# Reshaping a minibinder for a sulfur carrier protein

The target was the molybdopterin synthase sulfur carrier subunit from Marinagarivorans.

Target sequence: MSSIKLCFFAALSESLGVRDENYPLDSTISLDALKKALTQRGQHWQALADPSILCAINQEMAAGNPDINPNDEVAFFPPVTGG

Starting minibinder: NRRERRRRFARKFRKLFIEEGNPEEARKYLERFAKENPEEADLLLIGLSLAASGNEEDVEEFIEWFVRRQ

All structures and effects described here came from a prediction model and may not reflect real binding.

## Design 1

The replacements were R to S at position 2, S to V at 49, E to Q at 61 and W to I at 65. Predicted recognition of the target was far poorer than with the starting binder.

The model could not place this variant reliably. Originally, W65 in the binder's fourth helix had rested against target F9, A56, Q59, A75 and F77, hydrogen bonding to Q59 and E73. Isoleucine is smaller and lacks the ring NH. The replacements also removed salt bridges from binder R2 to target E60 and binder E61 to target R19, so several losses may have added up.

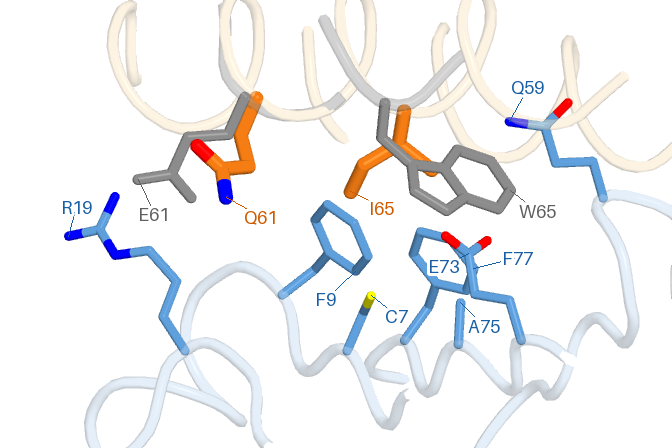
W to I at 65 and E to Q at 61, laid onto the earlier pose near target F9, R19 and F77, with old side chains gray, new ones orange and target residues blue. These views use one predicted model apiece and draw its polar contacts as dashes; only those that persist from model to model count as bonds in the text.

## Design 2

With R to Q at position 6 and W to R at 65, the target was expected to find the binder a much looser partner.

Again, no dependable pose emerged. R6, in the first helix, had hydrogen bonded to target Q59. Arginine at 65 probably suited the largely nonpolar tryptophan site poorly, though it was not tested alone.

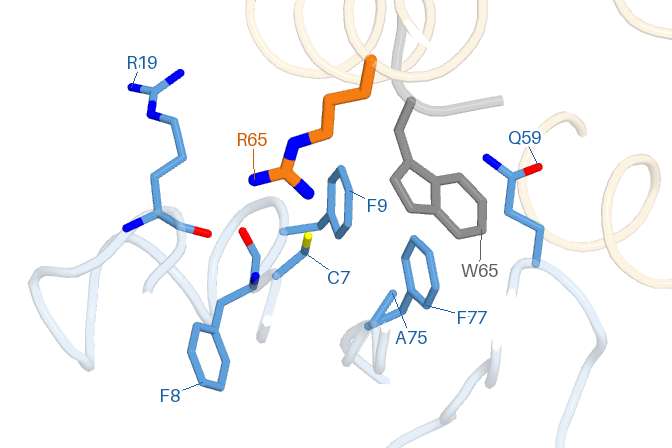
W to R at 65, laid onto the earlier pose near target F9, Q59 and F77.

## Design 3

D to E at position 42 came with L to R at 43, both in the third helix. The model suggested much less avid binding.

Both positions still touched target M61, but R43 traded leucine's packing against target Q59 for a backbone hydrogen bond. Elsewhere, binder R2 lost its salt bridge and F62 left target F77. A charged residue beside methionine may have unsettled the fit.

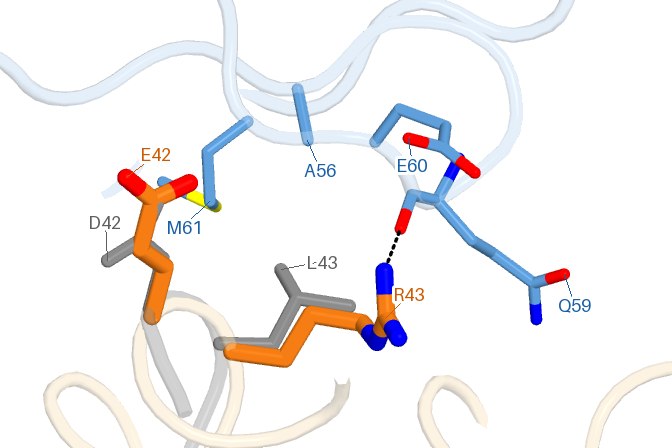
L to R at 43 and D to E at 42, near target Q59 and M61.

## Design 4

In the variant with L to F at position 43 and R to K at 68, computed recognition was poorer than in the current lead, still the starting binder.

F43 reached target A56 and E60 as well as Q59 and M61. In the fourth helix, however, K68 only grazed target Q59, where arginine had made a backbone hydrogen bond. Touching more residues did not ensure a better design.

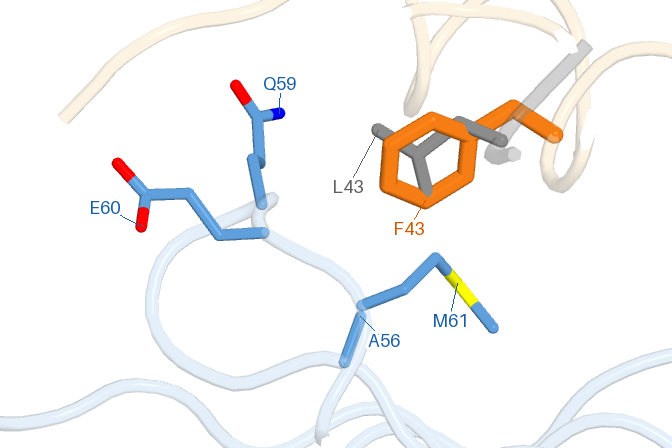
L to F at 43, near target A56, Q59, E60 and M61.

## Design 5

Replacing R with A at position 2 and F with L at 62 gave a far looser predicted partner.

Alanine gave up the salt bridge to target E60, while L62, in the fourth helix, still met target F77. The lost charge pair or the smaller hydrophobic side chain could have been responsible.

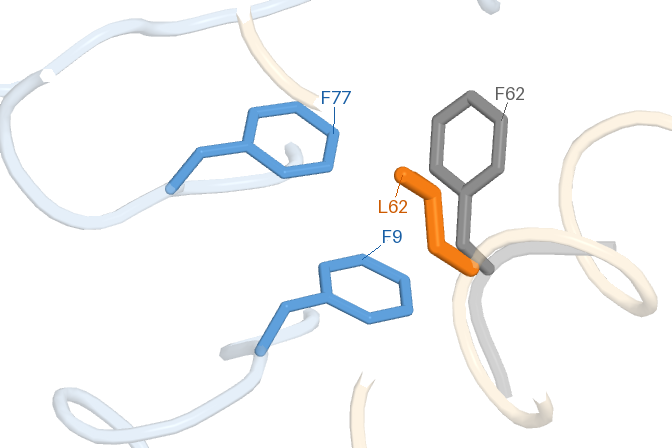
F to L at 62, near target F9 and F77.

## Design 6

This design combined R to Y at position 2, L to K at 43, S to Y at 49 and F to M at 66. It was expected to bind far less avidly.

Its placement was too uncertain to read contacts. Tyrosine may have crowded the spot where little S49, in the third helix, had met target V80, and lysine brought charge to a position that had packed against target M61.

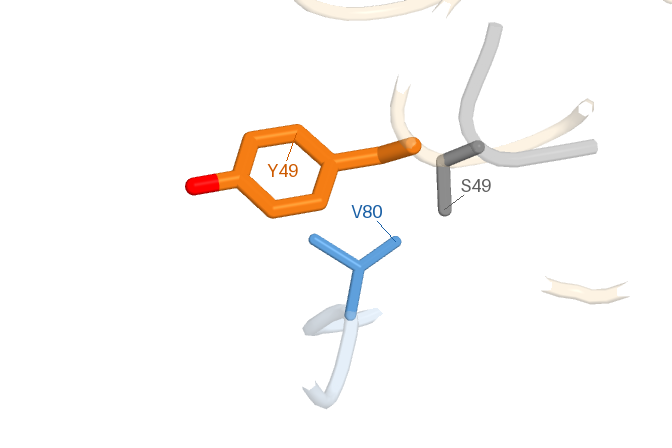
S to Y at 49, near target V80.

## Design 7

The replacements were R to M at position 2, D to K at 42, L to F at 43 and E to K at 61. Modelled recognition fell far below that of the current lead.

Binder K61 gained a salt bridge to target D20 and backbone hydrogen bonds to F8 and R19, but put positive charge beside that arginine. Binder M2 made no lasting contact, and W65 lost its hydrogen bonds to target Q59 and E73. These losses may have outweighed the gains.

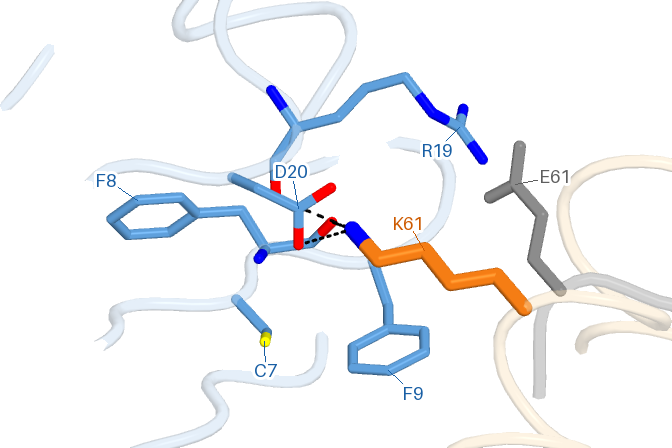
E to K at 61, near target F8, F9, R19 and D20.

## Design 8

With R to D at position 2 and R to Y at 68, the target was predicted to find a much looser partner.

Neither new residue held a steady contact, so the links to target E60 and Q59 disappeared. Binder R69 picked up a salt bridge to target E73, but also sat near the like-charged K5.

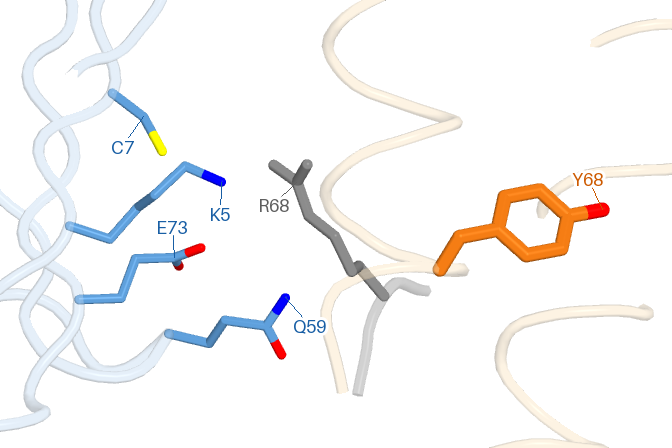
R to Y at 68, near target K5, Q59 and E73.

## Design 9

E to K at position 56 accompanied E to H at 61, both in the fourth helix. The binder was predicted to bind more avidly, and became the current lead.

H61 gave up the salt bridge and packed against both target F9 and R19, while binder W65 added packing against target E73. Histidine's compact, mostly neutral ring plausibly suited a site between an aromatic ring and an arginine. Position 56 had no steady target contact before or after, but an indirect contribution remained possible.

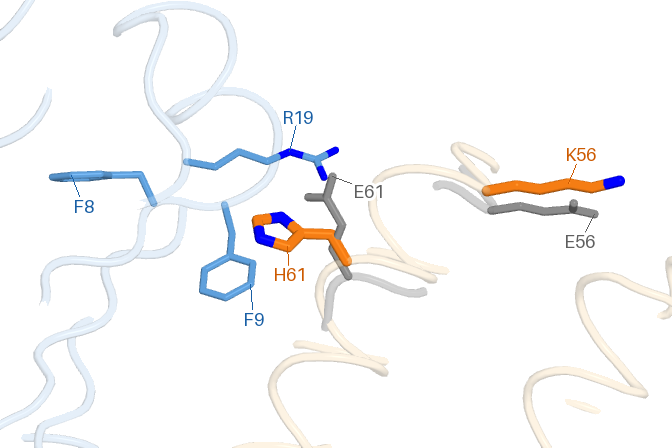
E to H at 61 and E to K at 56, with target F8, F9 and R19.

## Design 10

In the variant with L to Y at position 43 and F to K at 62, predicted recognition was far poorer than in the new lead.

The model found no convincing arrangement. Both replacements added polarity where hydrophobic side chains had met the target, L43 at Q59 and M61, and F62 at F77, which may explain the drop.

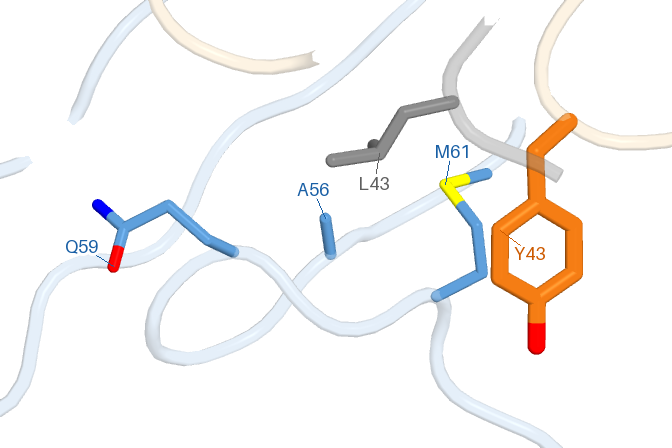
L to Y at 43, near target A56, Q59 and M61.

## Design 11

Next came L to T at position 43, L to E at 45, W to S at 65 and R to L at 68. The expected result was a far looser partner.

No trustworthy pose was found. Serine could hardly fill the tryptophan's space over target F9, A75 and F77, and leucine could not keep the salt bridge that binder R68 had by then formed with target E73.

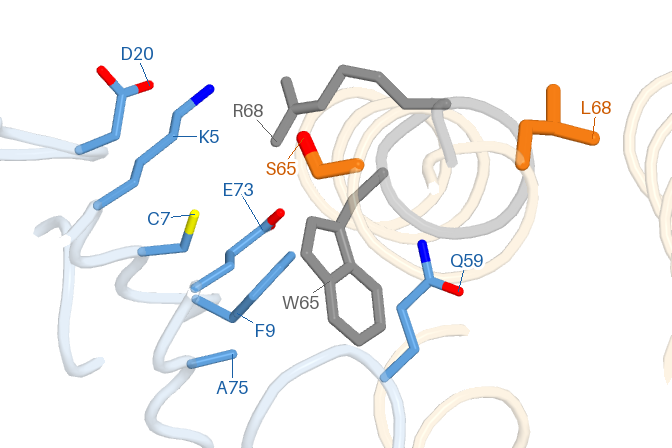
W to S at 65 and R to L at 68, near target F9, Q59 and E73.

## Design 12

This design carried R to Q at position 7, K to E at 28, L to F at 50 and D to A at 58. The model pointed to more avid binding, and it became the current lead.

L50, in the third helix, had only brushed target A10. F50 packed against target F9, A10, F77 and P78, apparently filling an underused hydrophobic patch. Binder A58 kept the contact with target A10 without aspartate's charge, while positions 7 and 28 stayed off the interface. Binder Q70 also met target Q59, and F62 loosened its contact with target F77. F50 offered the likeliest explanation, but was not isolated.

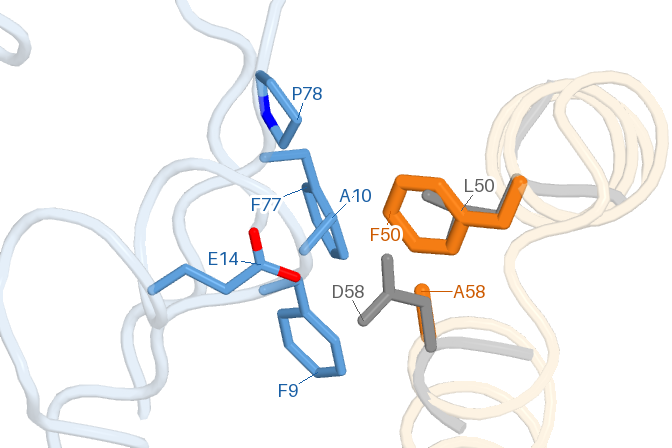
L to F at 50 and D to A at 58, near target F9, A10, F77 and P78.

## Design 13

The replacements were R to K at position 2, L to V at 43, S to A at 49 and F to M at 62. Computed recognition was much poorer than in the current lead.

The shorter V43 kept target M61 but lost Q59, and binder E57 lost a salt bridge to target R19. Binder A49 still met target V80 and M62 packed against F77, so the two losses were the visible costs.

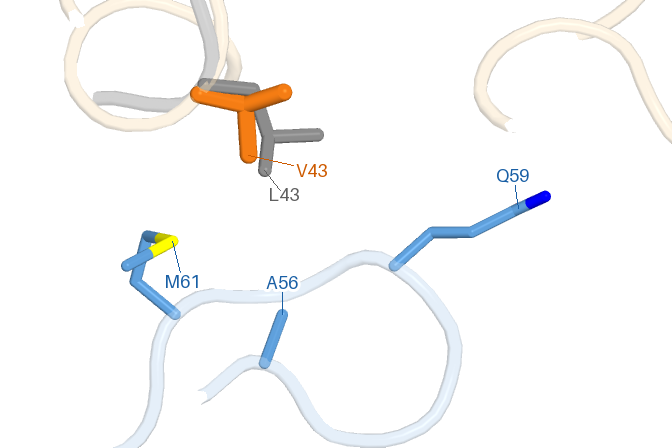
L to V at 43, near target A56, Q59 and M61.

## Design 14

With E to N at position 57, H to Y at 61, F to W at 66 and R to Q at 68, the modelled partnership was far looser.

Y61 preserved histidine's packing and added a hydrogen bond to the backbone of target R19, but neutral N57 could not keep the salt bridge to that residue. Binder L43 also shifted from target M61 to F77, suggesting that this cluster of fourth-helix changes disturbed the wider fit.

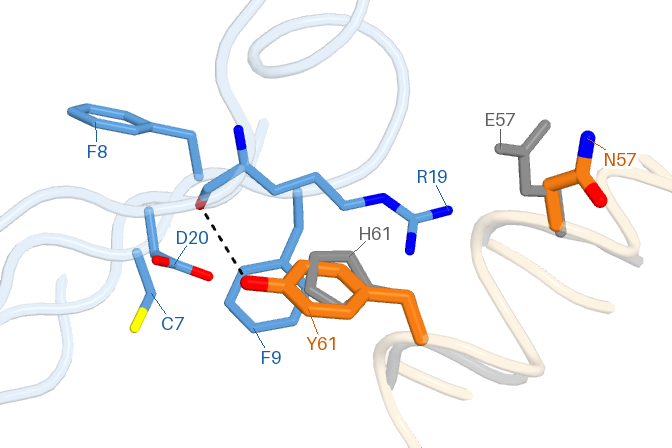
H to Y at 61 and E to N at 57, near target F9 and R19.

## Design 15

I to L at position 46 was paired with F to Y at 62. The binder was expected to bind much less avidly.

L46, in the third helix, touched the same target residues as isoleucine: L54, M61 and F77. Y62 also packed against target F77. The contacts did not explain so large a drop.

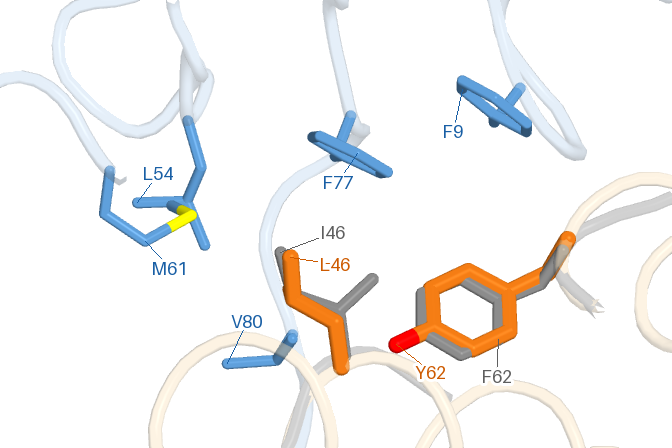
I to L at 46 and F to Y at 62, near target L54, M61 and F77.

## Design 16

In the variant with F to L at position 50 and F to I at 62, predicted recognition was far below the current lead's.

Back as leucine, position 50 met target P78 and V80 but lost F9, A10 and F77. Binder I62 packed against target F9 and N55 hydrogen bonded to target E14, apparently without compensating. This supported a role for F50, although position 62 changed too.

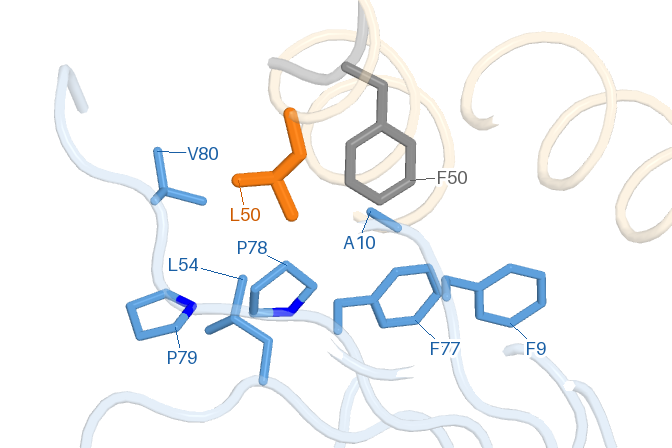
F to L at 50, near target F9, A10, F77, P78 and V80.

## Design 17

Replacing R with D at position 6 and L with A at 43 made a much looser partner in the model.

D6 dropped the hydrogen bond to target Q59, while A43 lost Q59 and scarcely reached M61. Binder R69 took over from Q70 against target Q59, but shortening both side chains probably left this area poorly held.

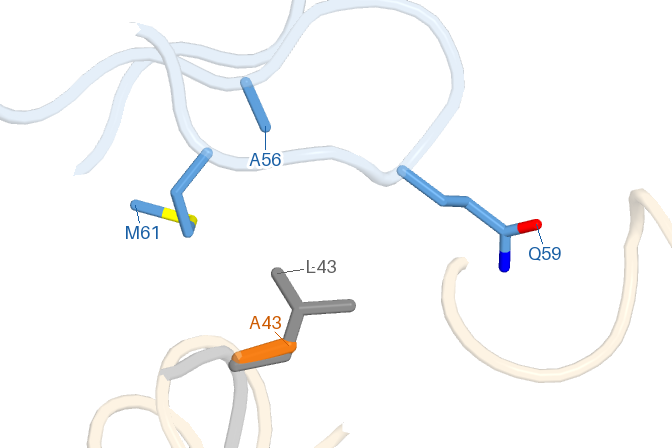
L to A at 43, near target A56, Q59 and M61.

## Design 18

This design combined D to H at position 42, F to W at 50, R to Q at 68 and Q to I at 70. Far less avid binding was predicted.

Despite its size, W50 kept only target A10, losing F9, F77 and P78. The double ring may not have fitted where phenylalanine did. Binder H42 still met target M61, but I70, at the chain's end, let go of target Q59.

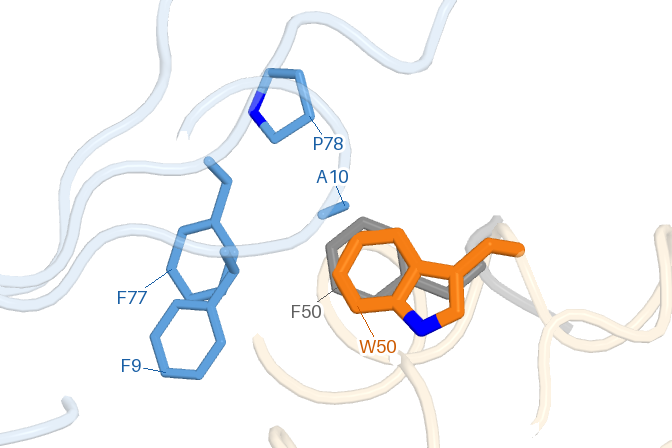
F to W at 50, near target F9, A10, F77 and P78.

## Design 19

With K to R at position 35 and I to L at 63, predicted recognition improved over the current lead, and both replacements were kept.

Neither position, in the second and fourth helices respectively, had a steady target contact before or after. Subtler packing within the binder was possible, but the contacts offered no explanation.

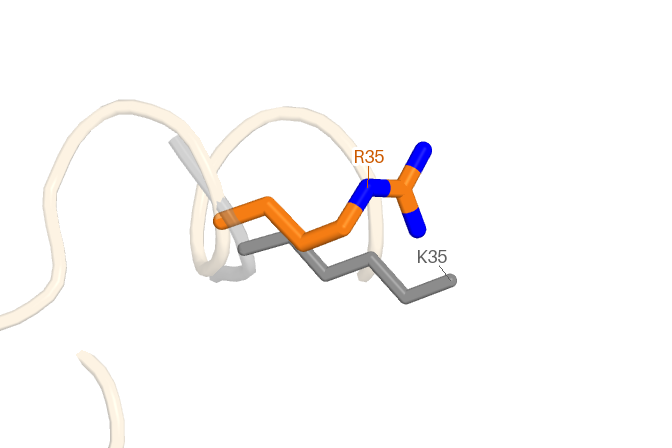
K to R at 35, with no target residue close enough to draw.

## What this target wants from a binder

Design 19, which also inherited the replacements from designs 9 and 12, was the overall best. It ranked far above the start in the predictions, with a confidently modelled interface.

Final sequence: NRRERRQRFARKFRKLFIEEGNPEEAREYLERFARENPEEADLLLIGLSFAASGNKEAVEHFLEWFVRRQ

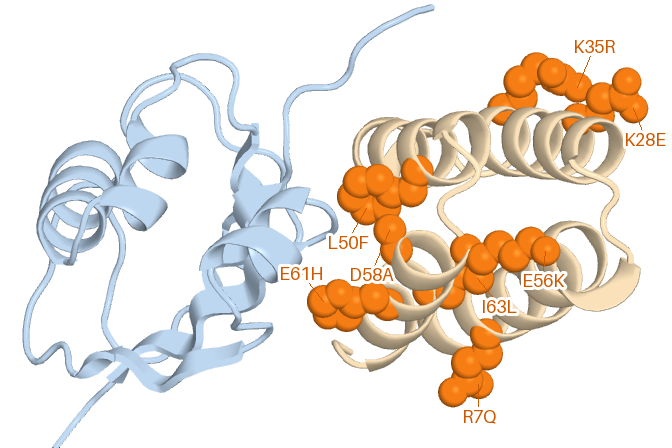
The final complex, with the target pale blue, the binder pale orange and side chains that differ from the start as orange spheres.

The predictions favored hydrophobic coverage of target F9, F77 and M61 by the binder's third and fourth helices. Tryptophan at binder position 65 supplied both broad packing and hydrogen bonds to target Q59 and E73. Position 50 did best with phenylalanine, spanning target F9, A10, F77 and P78. Aliphatic L43 and I46 covered target M61, with I46 also reaching L54 and F77.

Around that core, the favored binder had histidine at 61 against target F9 and R19, arginine at 6 bonding to Q59, aspartate at 42 beside M61, and small residues at 49 and 58 facing V80 and A10.

The predictions argued against replacing W65, L43 or F62, even though F62 made little contact late on, and against either leucine or tryptophan in place of F50. Designs that removed R2, R6 or R68 also fared worse. Because every design carried several replacements, these preferences were inferred from combinations and remain uncertain for any single position.